Substitutions in a nanobody designed against a Pasteurellaceae HTH domain-containing protein

The target is an HTH domain-containing protein from Pasteurellaceae.

Target sequence: MDNLKPNAEIYHNPSREYISRLLTELQQHMSTSQIAKRLGVNRSTIYNYLREETDQRFTPCPYAVQFTLEVLLKSLKD

Starting nanobody (both chains are numbered sequentially): EVQLVESGGGLVQAGGSLGLSCSASGLIFSDASMGWYRQAPGKQREFVARILEPGITLYADTVKGRFTISRDNAKNTVYLQMNSLKPEDTAVYYCSSVSDVSGPYWGQGTLVTVSS

Structure prediction before any mutation:
């Protein structure tokens, strides 16, 4: 069974609410820097996905990054 | 060795307030992402709040607007101020820590009981 078929048109949810839930779950196990390294981004980029959406530095999470976060989380549950 | 010690739990009436603290030792506190989780009887542990290294705060939807997480790096302490408490907030509250060099670590928990 393949539950991880990427499709940004269907699955992209860049909301701070959703992305923070993924990251909060990962952060039970991994530091922000470890997550950033797995994603191939700077730690500051992770912080910008998590800032309040009214903050000028807030950056909506790209789908490619969202998908990688979802894969990472699934791998920890396995 | 890392130790996380929660305190401040107790019995409080609905609508009341309670402040929790978690003292951390054996880690570089300013490098740690600190969090609060809770577990009610018969339920899975759930996320409450997290404060990241630069001070970014995250909250579960069920506590937004009522709870405030903060940290004092000089005292190696993270706090959870809980206002407008409800009976459904009754749980054991756990402090957590994760950093680049260590973790995850968990405290032993502090019981909060909210009576109606």
């Amino acid at each position: 069974m393949d539950n991880l078929k990427p499709n940004a048109e269907i699955y992209h949810n860049p909301s701070r609410e959703y992305i923070s839930r993924l990251l909060t779950e990962l952060q039970q196990h991994m530091s922000t820097s470890q997550i950033a390294k797995r994603l191939g981004v700077n730690r500051s980029t992770i912080y910008n996905y998590l800032r309040e959406e009214t903050d000028q530095r807030f950056t909506p999470c790209p789908y490619a990054v969202q998908f990688t976060l979802e894969v990472l989380l699934k791998s920890l549950k396995d | 060795e890392v130790q996380l010690v929660e305190s401040g739990g107790g019995l409080v009436q609905a609508g009341g307030s309670l402040g929790l603290s978690c003292s951390a030792s054996g880690l570089i506190f300013s490098d740690a992402s600190m969090g609060w989780y809770r577990q009610a009887p018969g339920k899975q542990r759930e996320f409450v709040a997290r404060i990241l290294e630069p001070g970014i705060t995250l909250y579960a939807d069920t506590v937004k607007g009522r709870f405030t997480i903060s940290r004092d790096n000089a005292k190696n302490t993270v706090y959870l101020q809980m206002n407008s408490l409800k009976p459904e907030d009754t749980a054991v509250y756990y402090c957590s820590s994760v950093s680049d060099v260590s973790g995850p670590y968990w405290g032993q928990g502090t019981l909060v009981t909210v009576s109606s």

Nothing is measured in the lab: every structure and outcome here is a computational prediction.

The first variant, Glu53Asp in the binder's CDR2, has lower predicted affinity than the starting design. Glu53 hydrogen-bonds to target Thr32 and Tyr47, whereas aspartate only grazes Tyr47. The charge is the same, so the shorter side chain probably lacks the reach.

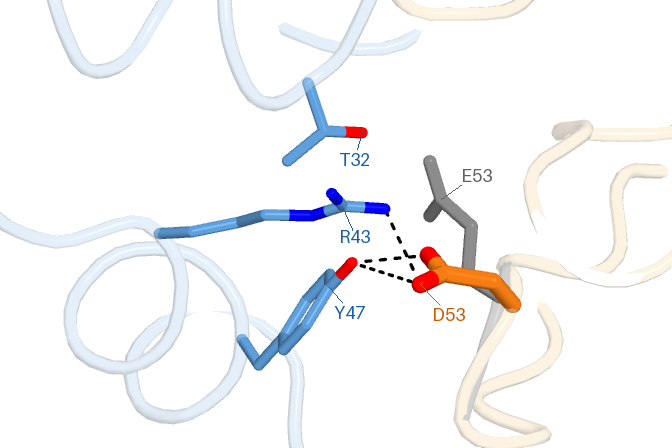
Glu53Asp with target Thr32, Arg43 and Tyr47, showing the old side chain in gray, the new one in orange and target residues in blue. In every panel, a dashed line is a polar contact in that particular model; only those that persist from model to model count as bonds in the text.

Asp100Ala, in CDR3, also reduces predicted binding. Asp100 hydrogen-bonds to target Ser31 and Ser33 and forms a salt bridge with Arg43; alanine offers only a backbone hydrogen bond to Ser33 and packing against Arg43. Binder Glu53 also loses its bond to target Thr32. New salt bridges, from binder Glu53 to target Arg43 and binder Asp61 to target Arg21, apparently do not compensate.

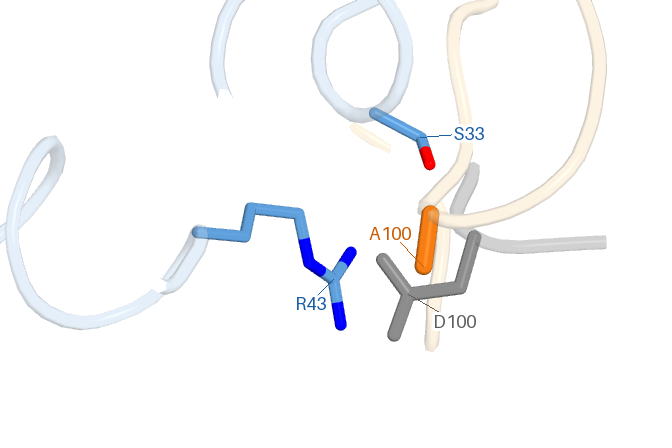
Asp100Ala with target Ser33 and Arg43, the old binder superposed on the new pose.

With Pro104Arg in CDR3, the modelled interaction gets weaker. Proline rests against target Gln28 and His29. Arginine stays against Gln28 and hydrogen-bonds to its backbone but leaves His29, while binder Glu53 and Val98 lose contacts with target Thr32 and Met30, respectively. The long, charged side chain may unsettle the wider interface.

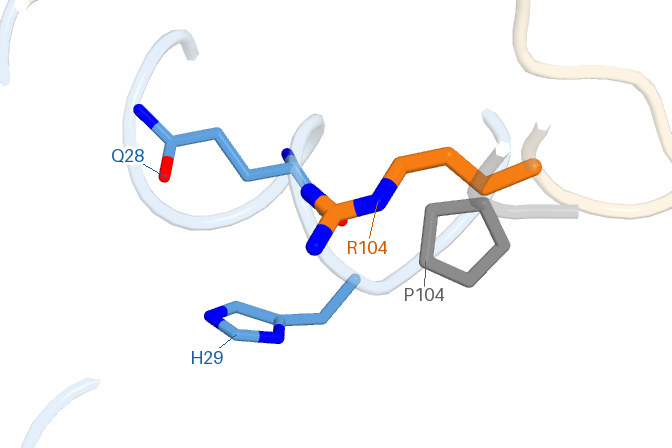
Pro104Arg with target Gln28 and His29.

The CDR3 variant Val98Thr ranks lower than the starting design. Valine sits against target Met30 and Ser31, but threonine merely brushes Gln27. The two side chains have similar shapes, which suggests that this target loop prefers a methyl group to a hydroxyl.

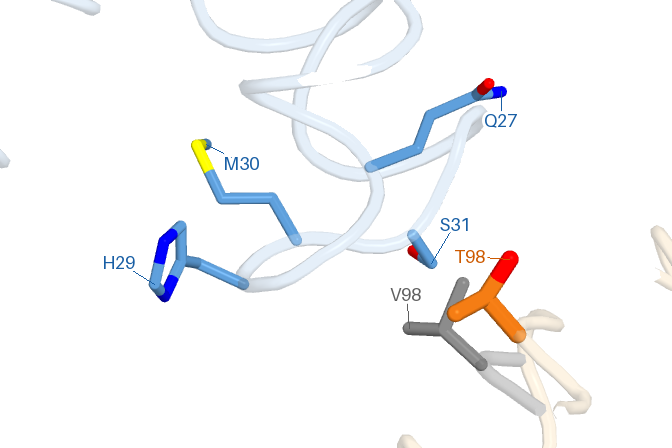
Val98Thr with target Gln27, His29, Met30 and Ser31.

Pro104Asn leaves predicted binding essentially unchanged. A hydrogen bond to the backbone of target His29 replaces the proline's packing. Binder Asp100 meanwhile trades its bonds to target Ser31 and Ser33 for one to Gln34 and a salt bridge with Lys37, so gains and losses may cancel. The starting design remains the current lead.

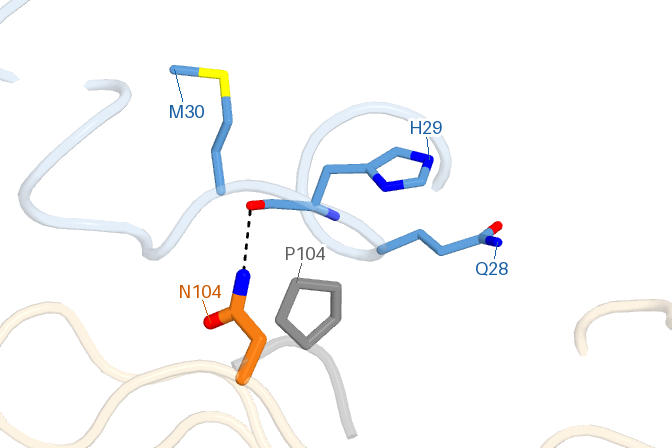
Pro104Asn with target Gln28, His29 and Met30.

With Pro104Ser, predicted affinity increases, and this variant becomes the current lead. Serine gives up the packing against target Gln28 and His29 for a hydrogen bond to the Gln28 backbone. Arginine bonds there too yet ranks lower, so the bond alone is no explanation; serine's small size may make it easier to accommodate.

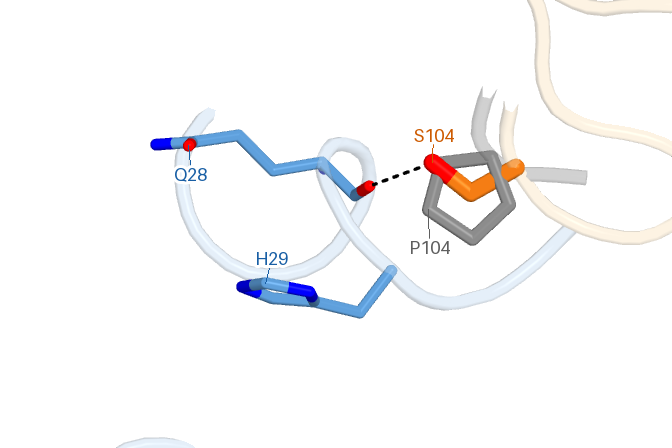
Pro104Ser with target Gln28 and His29.

Glu53Trp ranks far lower than the current lead. Glutamate hydrogen-bonds to target Thr32 and Tyr47 and lies against the tyrosine, but with tryptophan the binder cannot be placed reliably. The bulky ring probably neither fits nor replaces those bonds.

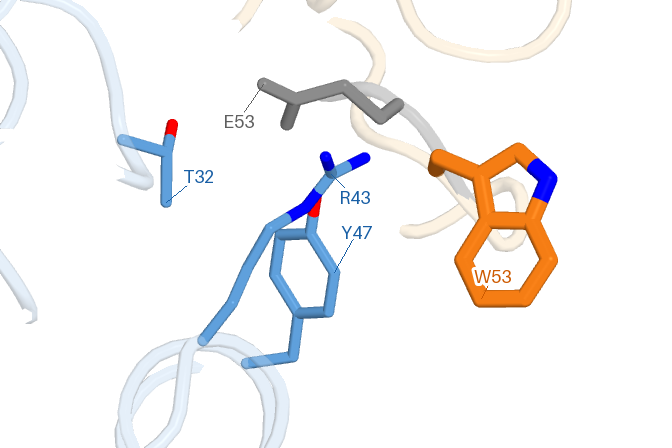
Glu53Trp with target Thr32, Arg43 and Tyr47.

Combining Leu52Val and Glu53Asp in CDR2 greatly reduces predicted binding. Both original residues lie against target Tyr47, and shortening them leaves no dependable model of the complex. Glu53Asp alone is unfavorable in the starting design, but the share due to Leu52Val is unknown.

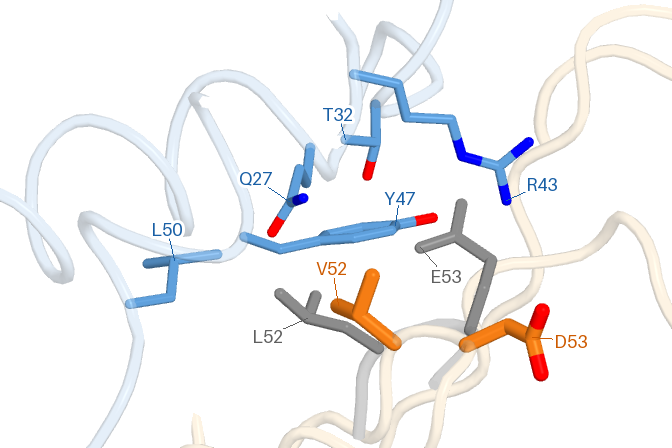
Leu52Val and Glu53Asp with target Gln27, Thr32, Arg43, Tyr47 and Leu50.

When Ala32Val in CDR1 accompanies Asp100Ala, predicted affinity decreases sharply, and the binder's placement becomes uncertain. Binder Ala32 has no consistent target contact, while Asp100 bonds to target Ser31 and Ser33. Losing those bonds plausibly contributes, although the two substitutions cannot be separated here.

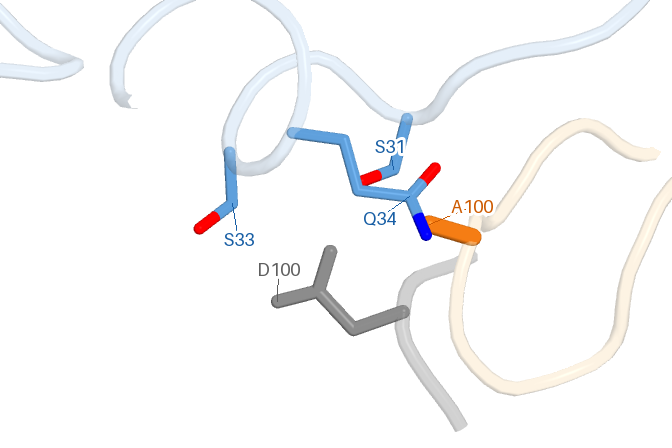
Asp100Ala with target Ser31, Ser33 and Gln34, the variant superposed on the earlier design's pose.

Leu58Gln, in CDR2, makes the modelled interaction stronger and is carried forward. Leucine simply rests against target Ser20. Glutamine hydrogen-bonds to Ser20, Thr24 and Gln27 along one face of a target helix and also contacts Leu50. An amide seems to suit this polar surface, enough to outweigh losses elsewhere: binder Glu53 gives up its bond to target Thr32 and its packing against Tyr47, and binder Ser104 its bond to target Gln28.

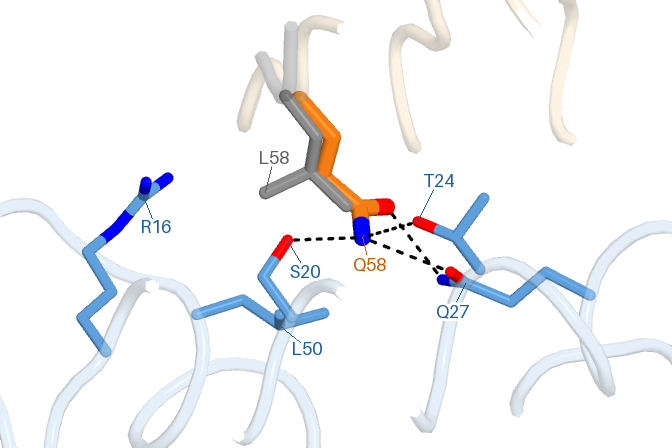
Leu58Gln with target Arg16, Ser20, Thr24, Gln27 and Leu50.

For Glu53Ile, predicted affinity is much lower than for the current lead. The nonpolar side chain cannot keep the hydrogen bond to target Tyr47 and only skims that residue and Arg43. Binder Tyr37, Gln58 and Val98 also lose contacts with target Gln28, Ser20 and Met30, respectively, suggesting that Glu53 helps seat the whole nanobody.

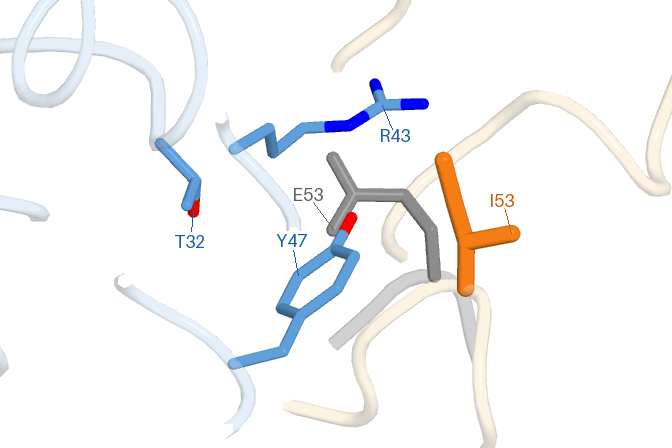
Glu53Ile with target Thr32, Arg43 and Tyr47.

Ile28Thr in CDR1 and Pro54Val in CDR2 together improve predicted binding, and both enter the current lead. Binder position 28 makes no lasting target contact before or after, and Val54 lies against target Tyr47 as proline does. Neighboring Glu53 regains its bond to target Thr32 and its packing against Tyr47. Removing the rigid proline may let the loop settle, but neither substitution is tested alone.

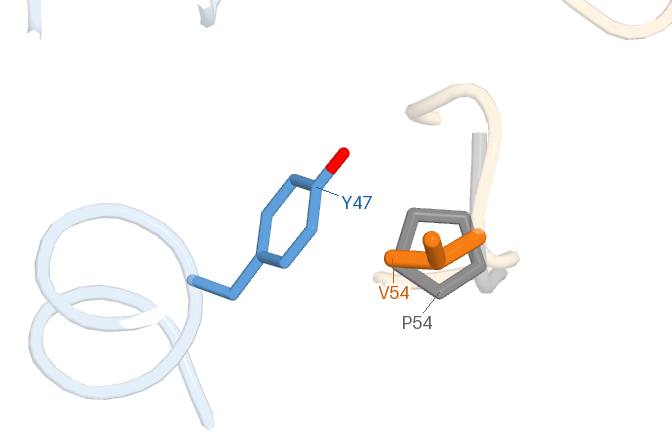
Pro54Val with target Tyr47.

Asp100Thr ranks about level with the current lead and is not kept. Threonine retains the hydrogen bond to target Ser31 and drops the one to Ser33. Set beside the alanine result, this suggests that side-chain hydrogen bonding matters more here than negative charge.

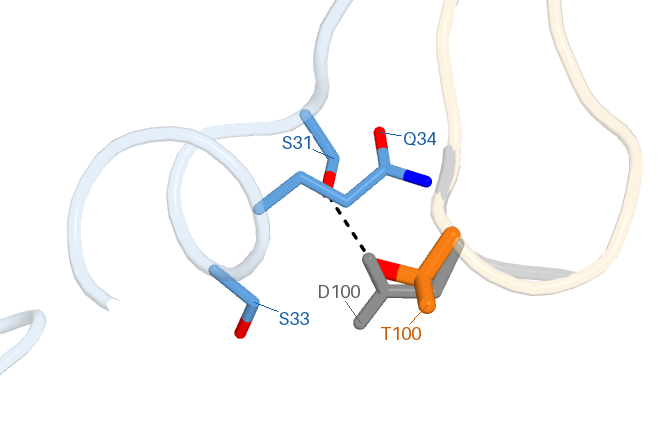
Asp100Thr with target Ser31, Ser33 and Gln34.

With Arg50Lys in CDR2, the modelled interaction gets far weaker. Both residues are positive and lie against target Gln27, so the direct contact does not explain the result. Elsewhere, binder Glu53 and Gln58 lose their bonds to target Thr32 and Gln27, respectively, and framework Trp106 leaves target Gln28. Arginine's broad guanidinium group may help organize these contacts.

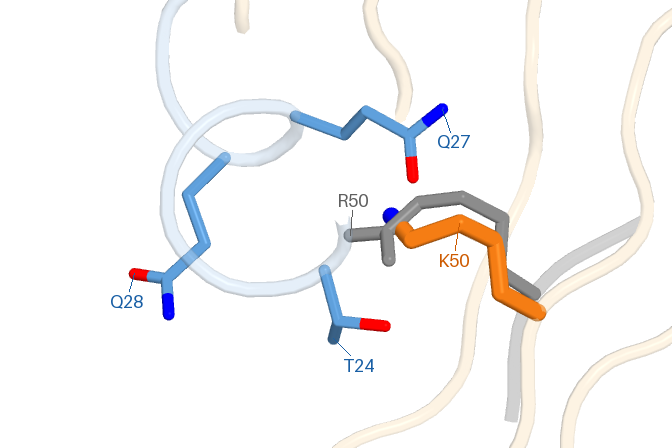
Arg50Lys with target Thr24, Gln27 and Gln28.

After Asp100Glu, predicted affinity is about the same, and the current lead keeps aspartate. The longer glutamate holds the bond to target Ser33, loses Ser31, and reaches Gln34 and a salt bridge with Lys37. This polar patch appears to offer interchangeable partners.

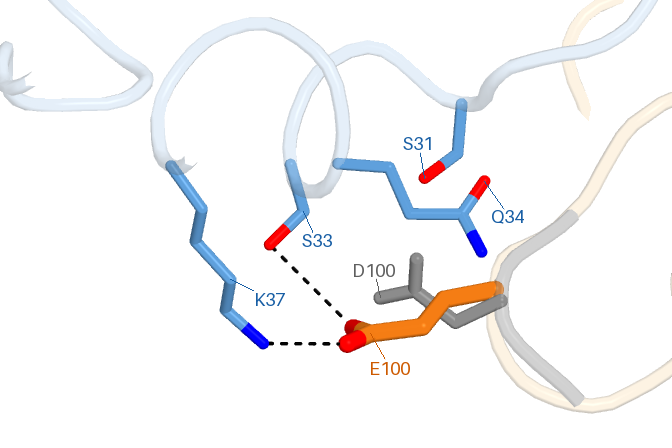
Asp100Glu with target Ser31, Ser33, Gln34 and Lys37.

Val98Ala reduces predicted binding by a large margin. Alanine loses valine's packing against target Met30 and Ser31 and finds no stable replacement. Binder Glu53 loses its bond to target Thr32 and its packing against Tyr47, and binder Trp106 leaves target Gln28, although binder Asp100 gains a salt bridge with target Arg43. Together with the threonine result, this implies a need for nonpolar bulk.

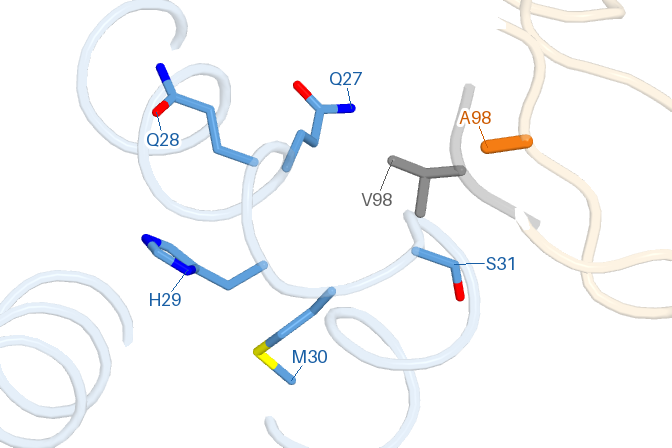
Val98Ala with target Gln27, Gln28, His29, Met30 and Ser31.

The variant carrying Leu52Pro and Glu53Pro ranks far lower and yields no trustworthy bound structure. The prolines replace side chains that pack against target Tyr47 and, in the case of Glu53, hydrogen-bond to it and to Thr32. They may also distort CDR2, though their separate effects are unknown.

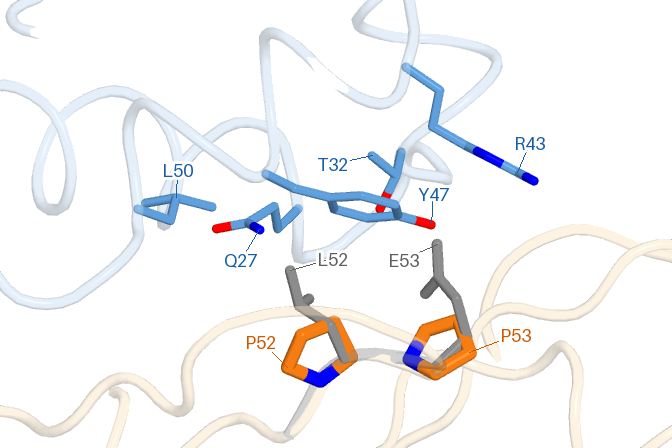
Leu52Pro and Glu53Pro with target Gln27, Thr32, Arg43, Tyr47 and Leu50, the variant superposed on the earlier design's pose.

The best design overall carries Ile28Thr, Pro54Val, Leu58Gln and Pro104Ser. It ranks far higher than the starting nanobody, and its interface is predicted with confidence.

Final sequence: EVQLVESGGGLVQAGGSLGLSCSASGLTFSDASMGWYRQAPGKQREFVARILEVGITQYADTVKGRFTISRDNAKNTVYLQMNSLKPEDTAVYYCSSVSDVSGSYWGQGTLVTVSS

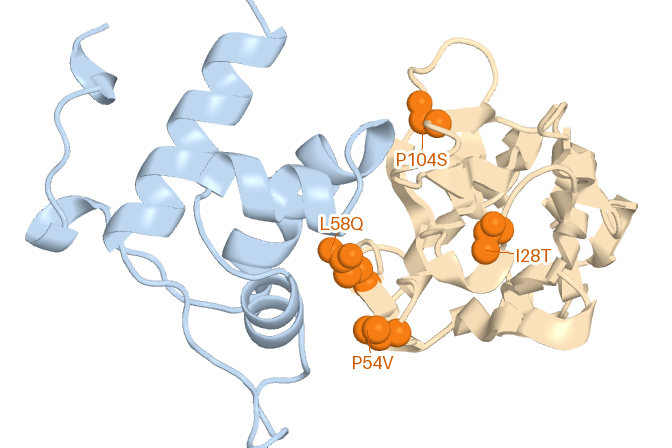
The final complex, with the target in pale blue, the binder in pale orange and side chains that differ from the start as orange spheres.

Against this target, the predictions favor an interface built around CDR2. Binder Glu53 supplies a carboxylate long enough to reach target Thr32 and Tyr47, while binder Leu52, Val54 and Ile56 surround that tyrosine with nonpolar side chains. Glutamine is preferred to leucine at binder position 58, where it bonds to target Ser20, Thr24 and Gln27, and arginine to lysine at position 50. Framework Tyr37 and Trp106 cover target Gln28, and framework Phe47 covers target Thr24, although no variant tests these aromatic residues.

In CDR3, the predictions favor nonpolar valine at 98 against target Met30 and Ser31, and a hydrogen-bonding side chain at 100, where aspartate, glutamate and threonine rank alike. Serine does best of the residues tried at 104, even though its hydrogen bond is absent from the final model. The substitutions to avoid are those that shorten Glu53 or make it hydrophobic, shrink Val98 or make it polar, or put lysine at 50, alanine at 100 or arginine at 104.